# Fitting a helical minibinder to a bacterial SRPBCC protein

A phenylalanine on a loop of the target, a bacterial SRPBCC domain-containing protein, sits where the first helix and the last residue of a 64-residue minibinder come together. Around it lies a hydrophobic patch with a polar, charged rim.

Target sequence: MTERSFTTTNVVDQTPMEVFDAVNNVRGWWSTDIDGPTDVAGAEFSYHYQDIHRHRFKIVEFVPGETVEWLCVEGYFNFTADPQERTDTRIRFDISPEGEGTRLRFTHVGLTRHHECYDVCANAWGGYVGSSLKTLIATGSGDRNNEVRNAEALQQRH

Starting binder: MSYDDLSPEEKAEYAREFRESFRAFVAVSRELRAQGRDSIDVFEAIAERLKDQPFSPRSLARLF

This is the structural model for those sequences.
């Protein structure tokens, strides 16, 4: 039996195209420290946090107002038994009309409870997609990872 | 201070603390899942239980 991939769903007041544009503004909801285009079909972009983790994605589906999917072409965690356990998983956004608003379904395809990182990743996605991205869609500003947050993490360790 | 200002030894300690906190979160999450509880639903309880870790559960999630 295949374990279920992590998924979460938002319903927002904005149009499918507004949601689509916000999703592709990845620096607005996930992290300011992203290299490469995030809004071009077939483009690759990368994200890292210090020397702790890094990931490179390829935009493999890009259907305006409907679908965005990223393939994790290379993933690295310096803290998991399998440093590459996120490699070949996919990040998928499905966008559709729902009543007077828009439904956004996020799925991390292949991220299951068998992965060491599952619970941290699921909680991270809950924050980024369920809160930061939703706020970006509604207000134009998200709560993304940035240099201030990184400095706070450095200073507040026990 | 920024991460880039850390010595190689300080960066190694930072990575060790991150790993320690990550493993603690995973261990508690798996314990709770064995009891039928999802870490997403009980995050605040996990955060309280792990409040003395070098990286809090909130910090871990916000740095991914």
């Amino acid at each position: 039996m295949t374990e279920r991939s992590f998924t979460t769903t938002n319903v927002v007041d904005q149009t499918p195209m507004e949601v689509f544009d916000a999703v592709n503004n990845v620096r607005g909801w996930w992290s300011t420290d992203i290299d490469g285009p995030t809004d071009v079909a077939g483009a690759e972009f990368s994200y890292h946090y210090q020397d702790i983790h890094r990931h490179r994605f390829k935009i493999v589906e890009f259907v305006p107002g409907e679908t965005v999917e990223w393939l994790c072409v290379e993933g690295y965690f310096n803290f998991t038994a399998d440093p590459q356990e996120r490699t070949d998983t996919r990040i998928r956004f499905d966008i559709s009309p729902e009543g007077e608003g828009t439904r956004l379904r996020f799925t991390h395809v292949g991220l299951t409870r068998h992965h060491e990182c599952y619970d941290v990743c699921a909680n991270a996605w809950g924050g980024y997609v369920g809160s930061s991205l939703k706020t970006l869609i509604a207000t134009g500003s998200g709560d993304r990872n940035n240099e201030v947050r990184n400095a706070e993490a450095l200073q507040q360790r026990h | 201070m920024s991460y880039d200002d850390l010595s190689p030894e300080e960066k190694a300690e930072y990575a060790r603390e991150f790993r320690e906190s990550f493993r603690a979160f995973v261990a508690v999450s798996r314990e709770l899942r064995a009891q039928g509880r999802d870490s997403i639903d009980v995050f605040e309880a996990i955060a309280e239980r792990l409040k003395d870790q070098p990286f809090s559960p909130r910090s871990l999630a916000r740095l991914f």

All structures and binding effects described here are computed, with none measured.

That phenylalanine, target F79, meets binder F18, R19, F22 and F64. Binder helix 2 lies beside target D119 and N123, while the backbone at the binder's C-terminus hydrogen-bonds to target residues including W30, H53 and Y128. Each mutant is made from the running best and compared with it.

## M1->W/F25->L/R33->E/A61->F

Predicted binding is much weaker than for the starting design. Reversing the charge at binder position 33, in helix 1, removes a salt bridge to target D119, and the smaller L25 also loses that aspartate. In helix 3, F61 trades target A124 for V120. The loosened hold on D119 is a plausible cause.

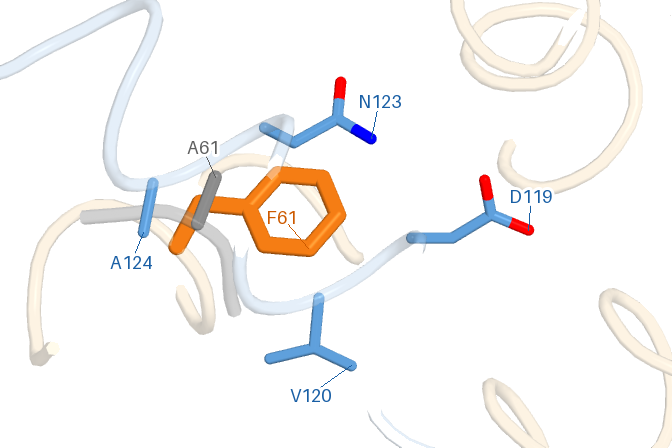
Binder A61->F near target D119, V120, N123 and A124, with the old side chain gray, the new one orange and target residues blue. Only one of the repeated predictions is pictured each time, with dashes for its possible hydrogen bonds; only those that persist from model to model count as bonds in the text.

## Y3->F/F22->M/R62->E

The modelled interface deteriorates sharply. Lacking a hydroxyl, binder F3 cannot keep the hydrogen bond to target D51. M22 retains target F79 and V120, but not the ring's reach to T80, E116 and C117. E62 preserves the backbone hydrogen bonds while forfeiting the salt bridge to target D143.

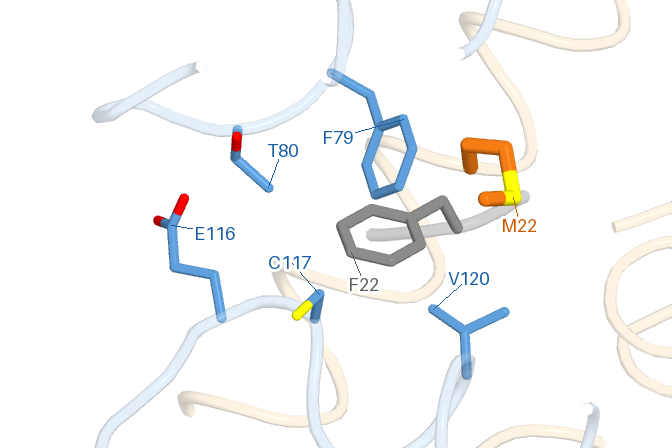
Binder F22->M among target F79, T80, E116, C117 and V120.

## M1->Q/S29->A/V42->A

Predicted affinity is higher, and this mutant becomes the running best. The contacts explain little: binder Q1 still rests on target L154, A29 still lies against D119, and position 42 makes no lasting contact. A repulsion between binder D38 and target D119 disappears, and the alanines may stabilize helices 1 and 2.

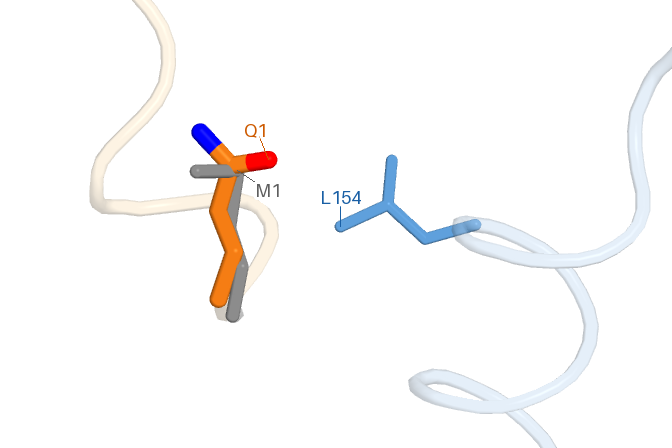
Binder M1->Q beside target L154.

## Y14->W/F43->W/R62->K

This combination is computed to be strongly unfavorable. In binder helix 1, W14 loses the tyrosine's hydrogen bond to target Y49 and its contact with R157. In helix 2, W43 only grazes target N123, and binder S39 loses its hydrogen bond there, suggesting a poor fit for the larger ring. Binder K62 does not maintain the salt bridge to target D143.

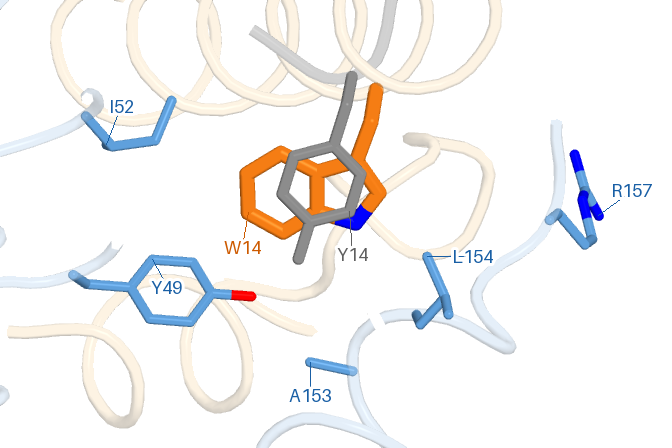
Binder Y14->W with target Y49, I52, L154 and R157.

## Y14->L/A15->M/F22->K

Predicted binding is greatly reduced, and the binder shifts on the target. Binder L14 leaves the tyrosine's partners for target Q156, while M15 reaches Q50, I52 and L154. K22 keeps target F79 but loses V120 and its neighbors. Placing a charge in this largely hydrophobic patch may help drive the shift.

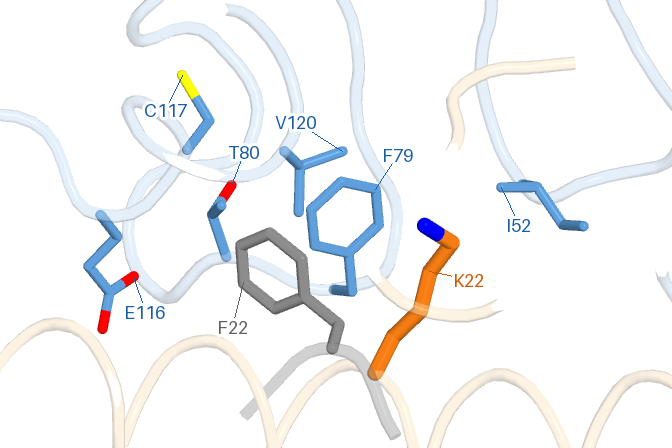
Binder F22->K near target I52, F79, C117 and V120.

## E17->D/R30->E/D52->I/F55->L

Predicted affinity is far lower. Binder D17 keeps the salt bridge to target R157, and neither E30 nor I52 engages the target steadily. Loop residue L55 only brushes R157, where phenylalanine offers an aromatic face suited to arginine. These modest changes do not fully explain so large a drop.

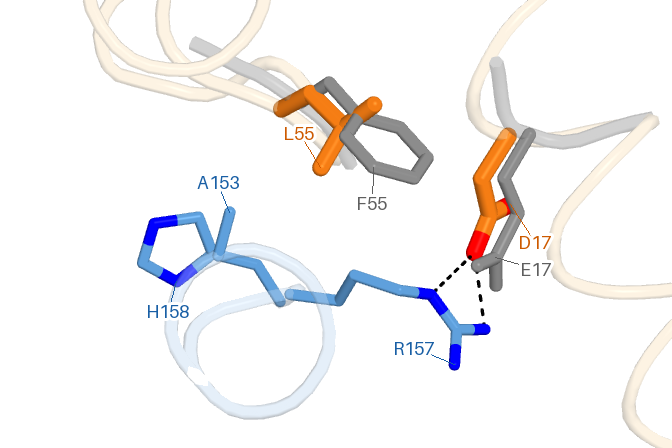
Binder E17->D/F55->L beside target A153, R157 and H158.

## Q1->F/Y3->Q/F55->D/F64->H

The mutant has much weaker predicted binding and no reliable bound structure, so only the former contacts offer clues. Binder Y3 and F55 supply rings against target D51 and R157, respectively, and F64 nestles among target F77, F79, V120 and C121. Histidine may be too polar for that pocket.

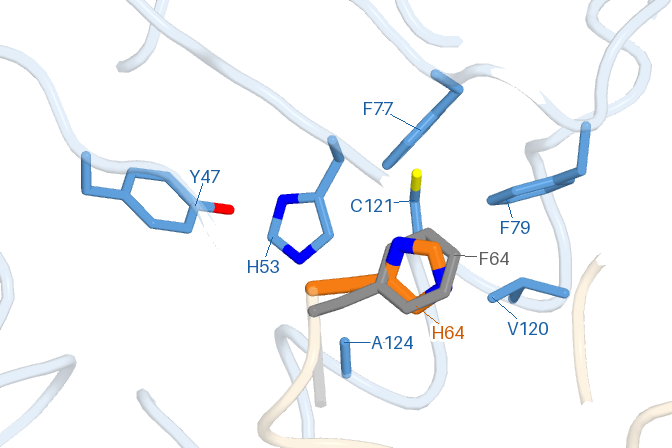
Binder F64->H with target H53, F77, F79, V120 and C121.

## I40->A/F43->Y/D52->P/F55->Y

Here the modelled interface deteriorates markedly. Trimming binder I40 to alanine removes its contacts with target F6 and A122. Y43 stays against target N123, but nearby binder S39 loses its hydrogen bond to that residue. Y55 scarcely reaches target R157, and P52 remains off the interface. Poorer seating of helix 2 may contribute.

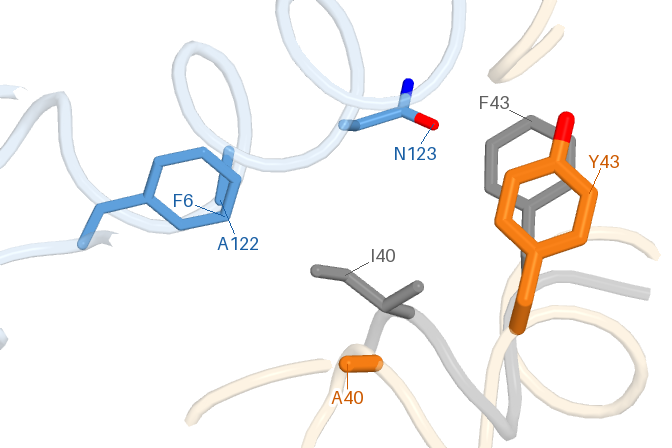
Binder I40->A/F43->Y near target F6, A122 and N123.

## Y3->H/Y14->M/E17->A

Predicted binding is reduced. Binder H3 moves from target Q50 and D51 to E147. M14 keeps hydrophobic contact with target I52 and L154 but loses Y49 and R157, and A17 gives up the salt bridge to R157. Leaving that arginine without an acidic partner is probably part of the cost.

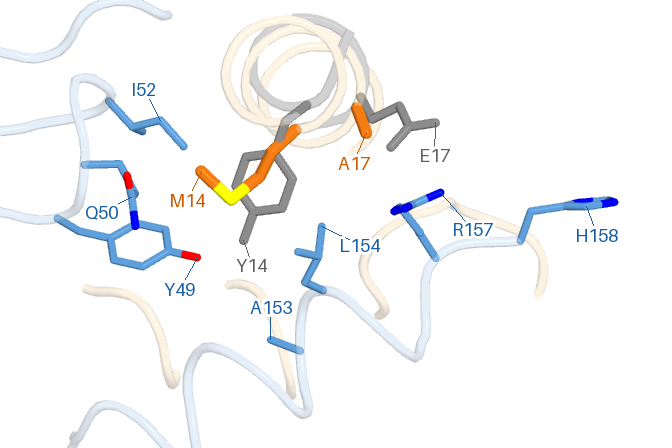
Binder Y14->M/E17->A with target Y49, I52, L154 and R157.

## K11->Q/F18->M/V26->T

These helix 1 mutations are computed to be unfavorable. Binder positions 11 and 26 are marginal to the interface before and after. M18 holds target Y49 and I52 but loses F79, while binder Y14 slips off Y49 and I52. A rigid ring at position 18 may organize this cluster better than a flexible chain.

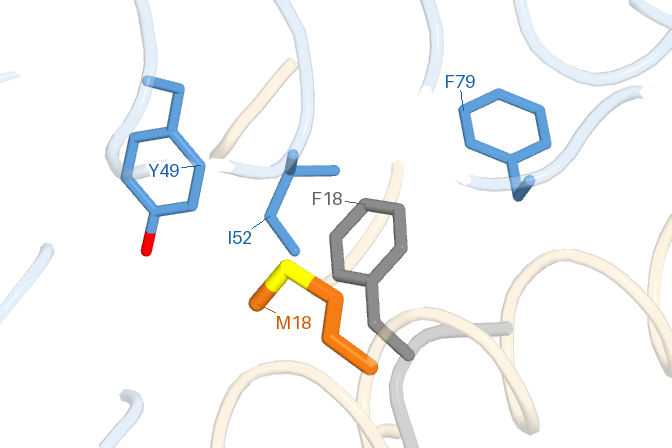
Binder F18->M among target Y49, I52 and F79.

## Y14->E/D38->E/L63->S

The modelled interface improves, and all three mutations are carried forward. Binder E14 gives up target Y49 and I52, takes over the R157 salt bridge from binder E17, and hydrogen-bonds to target H158. The small S63 now supplies a hydrogen bond to target Y49, and neighboring binder R62 gains hydrogen bonds to target D143 and N145 while losing its bond to R149. E38 preserves the salt bridge to target R113. Better polar pairing is the likely benefit, though no single mutation can be credited.

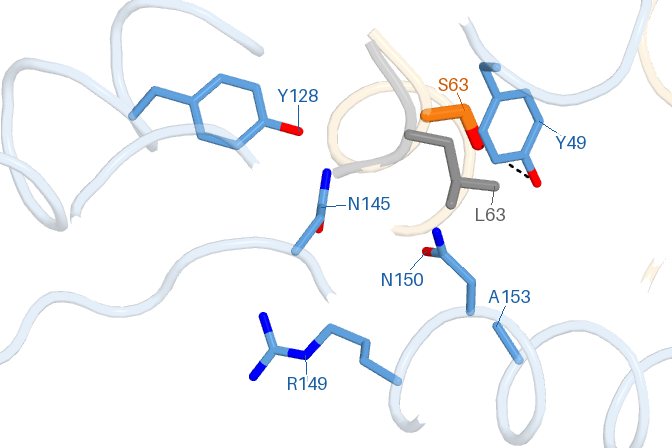
Binder L63->S near target Y49, Y128, N145, R149 and A153.

## E38->L/S39->E/R62->K

Predicted affinity falls far below that of the running best. Binder L38 cannot form the salt bridge to target R113. E39 loses serine's hydrogen bonds to target D119 and N123, and may be repelled by the aspartate. K62 keeps the salt bridge to target D143 this time, which suggests the damage lies mainly at positions 38 and 39.

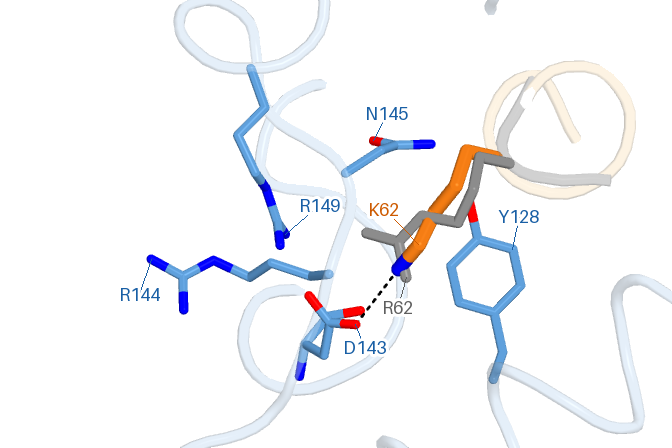
Binder R62->K with target Y128, D143, N145 and R149.

## Y3->S/A15->M/A29->R/F43->Q

Predicted binding is much weaker, and the binder cannot be placed with confidence. The mutations remove the rings that meet target Q50 and D51 (binder Y3) and N123 (binder F43). Arginine at position 29 could complement target D119 in charge, but may be too bulky where alanine already makes contact.

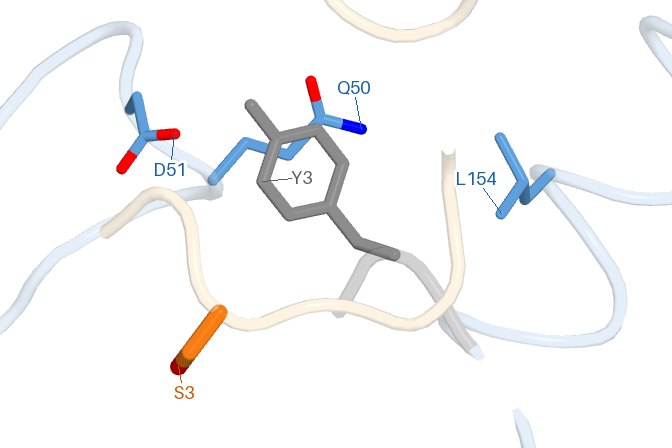
Binder Y3->S, overlaid on the earlier pose, near target Q50, D51 and L154.

## A15->L/I40->T/A61->V/F64->L

Predicted binding is stronger, making this the new running best. Binder L15 settles against target I52 and N78, which alanine hardly reaches, and binder R19 gains a hydrogen bond to N78. T40 exchanges target F6 for A122, and V61 adds N123. L64 loses target F77 and backbone hydrogen bonds to Y47 and Y128, but gains H53 and A124 while retaining F79, V120 and C121. Together, the changes appear to improve the fit of the surfaces.

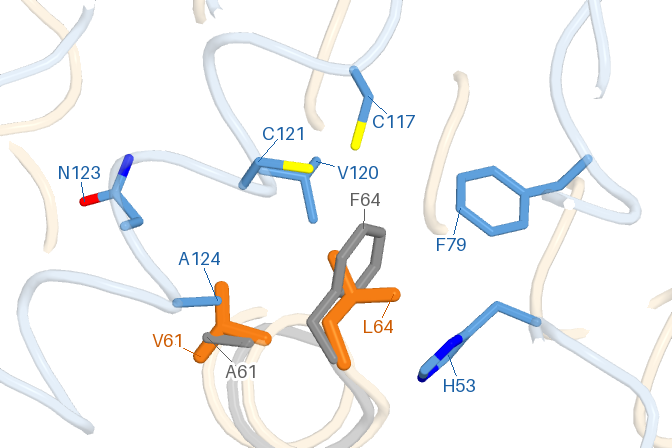
Binder F64->L/A61->V among target H53, F79, V120, N123 and A124.

## R33->K/F55->Y/L60->K

This set is computed to be highly unfavorable and yields no trustworthy pose. Binder K60 puts a charge where leucine covers target V120. The other mutations look conservative, yet K33 may not reproduce arginine's pairing with target D119, and Y55 alters the ring facing R157. Their effects cannot be separated.

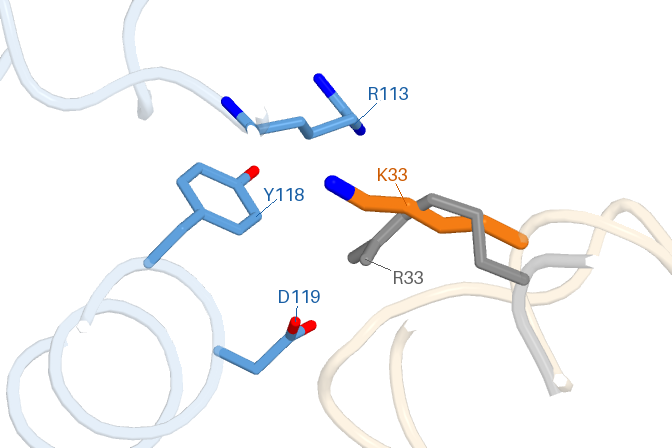
Binder R33->K, overlaid on the earlier pose, with target R113, Y118 and D119.

## L15->F/F25->W/F55->M

The result is lower predicted affinity. Binder F15 trades target I52 for F79, W25 trades D119 for N123, and M55 stays against R157. Meanwhile, binder F43 and L60 lose target N123 and V120, respectively. Both target residues touch W25, so the tryptophan may be crowding out its neighbors.

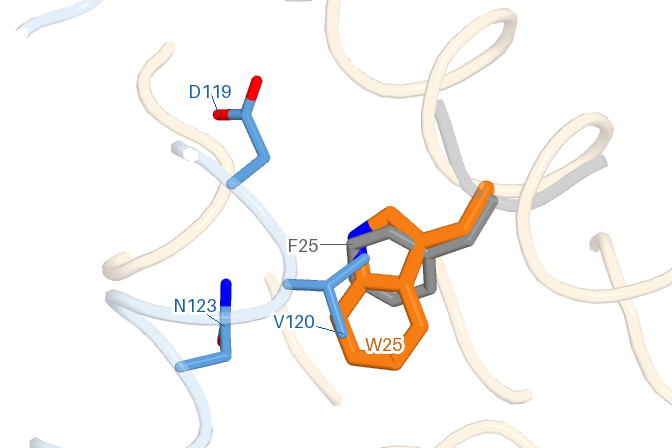
Binder F25->W beside target D119, V120 and N123.

## E17->N/F22->N/F55->K

The modelled interface deteriorates. Binder position 17 has little contact left to lose, but the small, polar N22 retains only target F79 from a broad patch. K55 leaves target R157, as might be expected of like charges. Farther away, binder R62 loses its salt bridge to target D143.

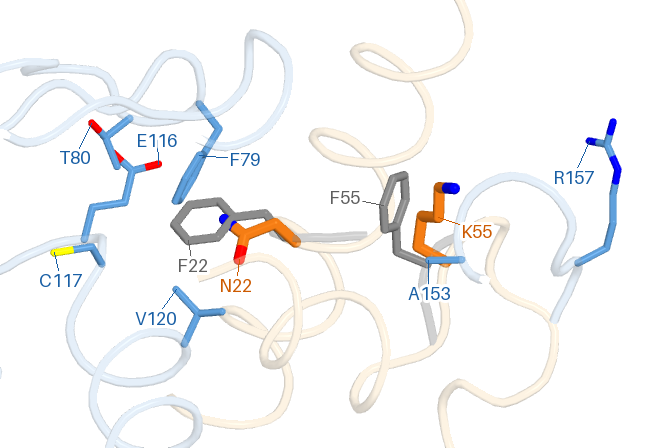
Binder F22->N/F55->K with target F79, V120, A153 and R157.

## K11->N/R19->F/A29->K/L64->I

Predicted binding is sharply reduced, and the bound arrangement is uncertain. Binder F19 cannot make arginine's side-chain hydrogen bonds to target N78, and K29 adds bulk beside D119. Isoleucine branches closer to the backbone than leucine and may fit the terminal pocket less well, but these explanations are tentative.

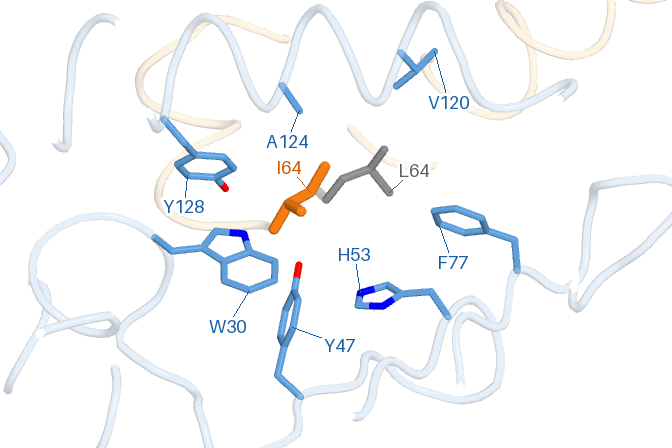
Binder L64->I near target W30, H53, F77, V120 and A124.

## The resulting design and what the target favors

The overall best is the mutant that adds A15->L/I40->T/A61->V/F64->L to the retained M1->Q/S29->A/V42->A and Y14->E/D38->E/L63->S. Its predicted binding is far stronger than that of the starting design, and its interface is modelled with confidence.

Final binder: QSYDDLSPEEKAEELREFRESFRAFVAVARELRAQGRESTDAFEAIAERLKDQPFSPRSLVRSL

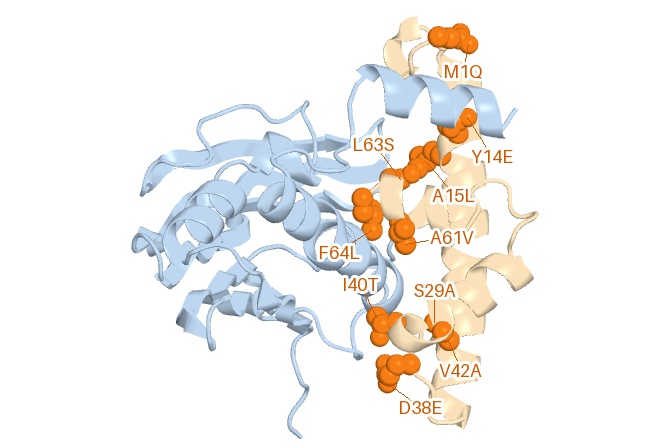
The whole final complex, with the target pale blue, the binder pale orange and side chains that differ from the start as orange spheres.

Because the mutations come in groups, preferences at single positions are inferences. The predictions favor a hydrophobic center over target I52, F79 and V120, built from binder phenylalanines at 18, 22 and 25 and leucines at 15, 60 and 64, with a compact valine at 61 alongside. Toward the edges, they favor keeping the rings of binder Y3, F43 and F55 against target D51, N123 and R157, respectively.

Around this center, the predictions favor matched polar partners: acidic binder residues at 14 and 38 for target R157 and R113, and arginines at 19, 33 and 62 for target N78, D119 and D143. Small side chains suit binder positions 29, 39 and 63, with S39 hydrogen-bonding to target D119 and N123.

The changes to avoid, as far as the models show, are charged or polar groups in the hydrophobic center, tryptophan in place of smaller rings, long basic side chains at binder position 29, and the removal of a salt bridge or hydrogen bond without a replacement.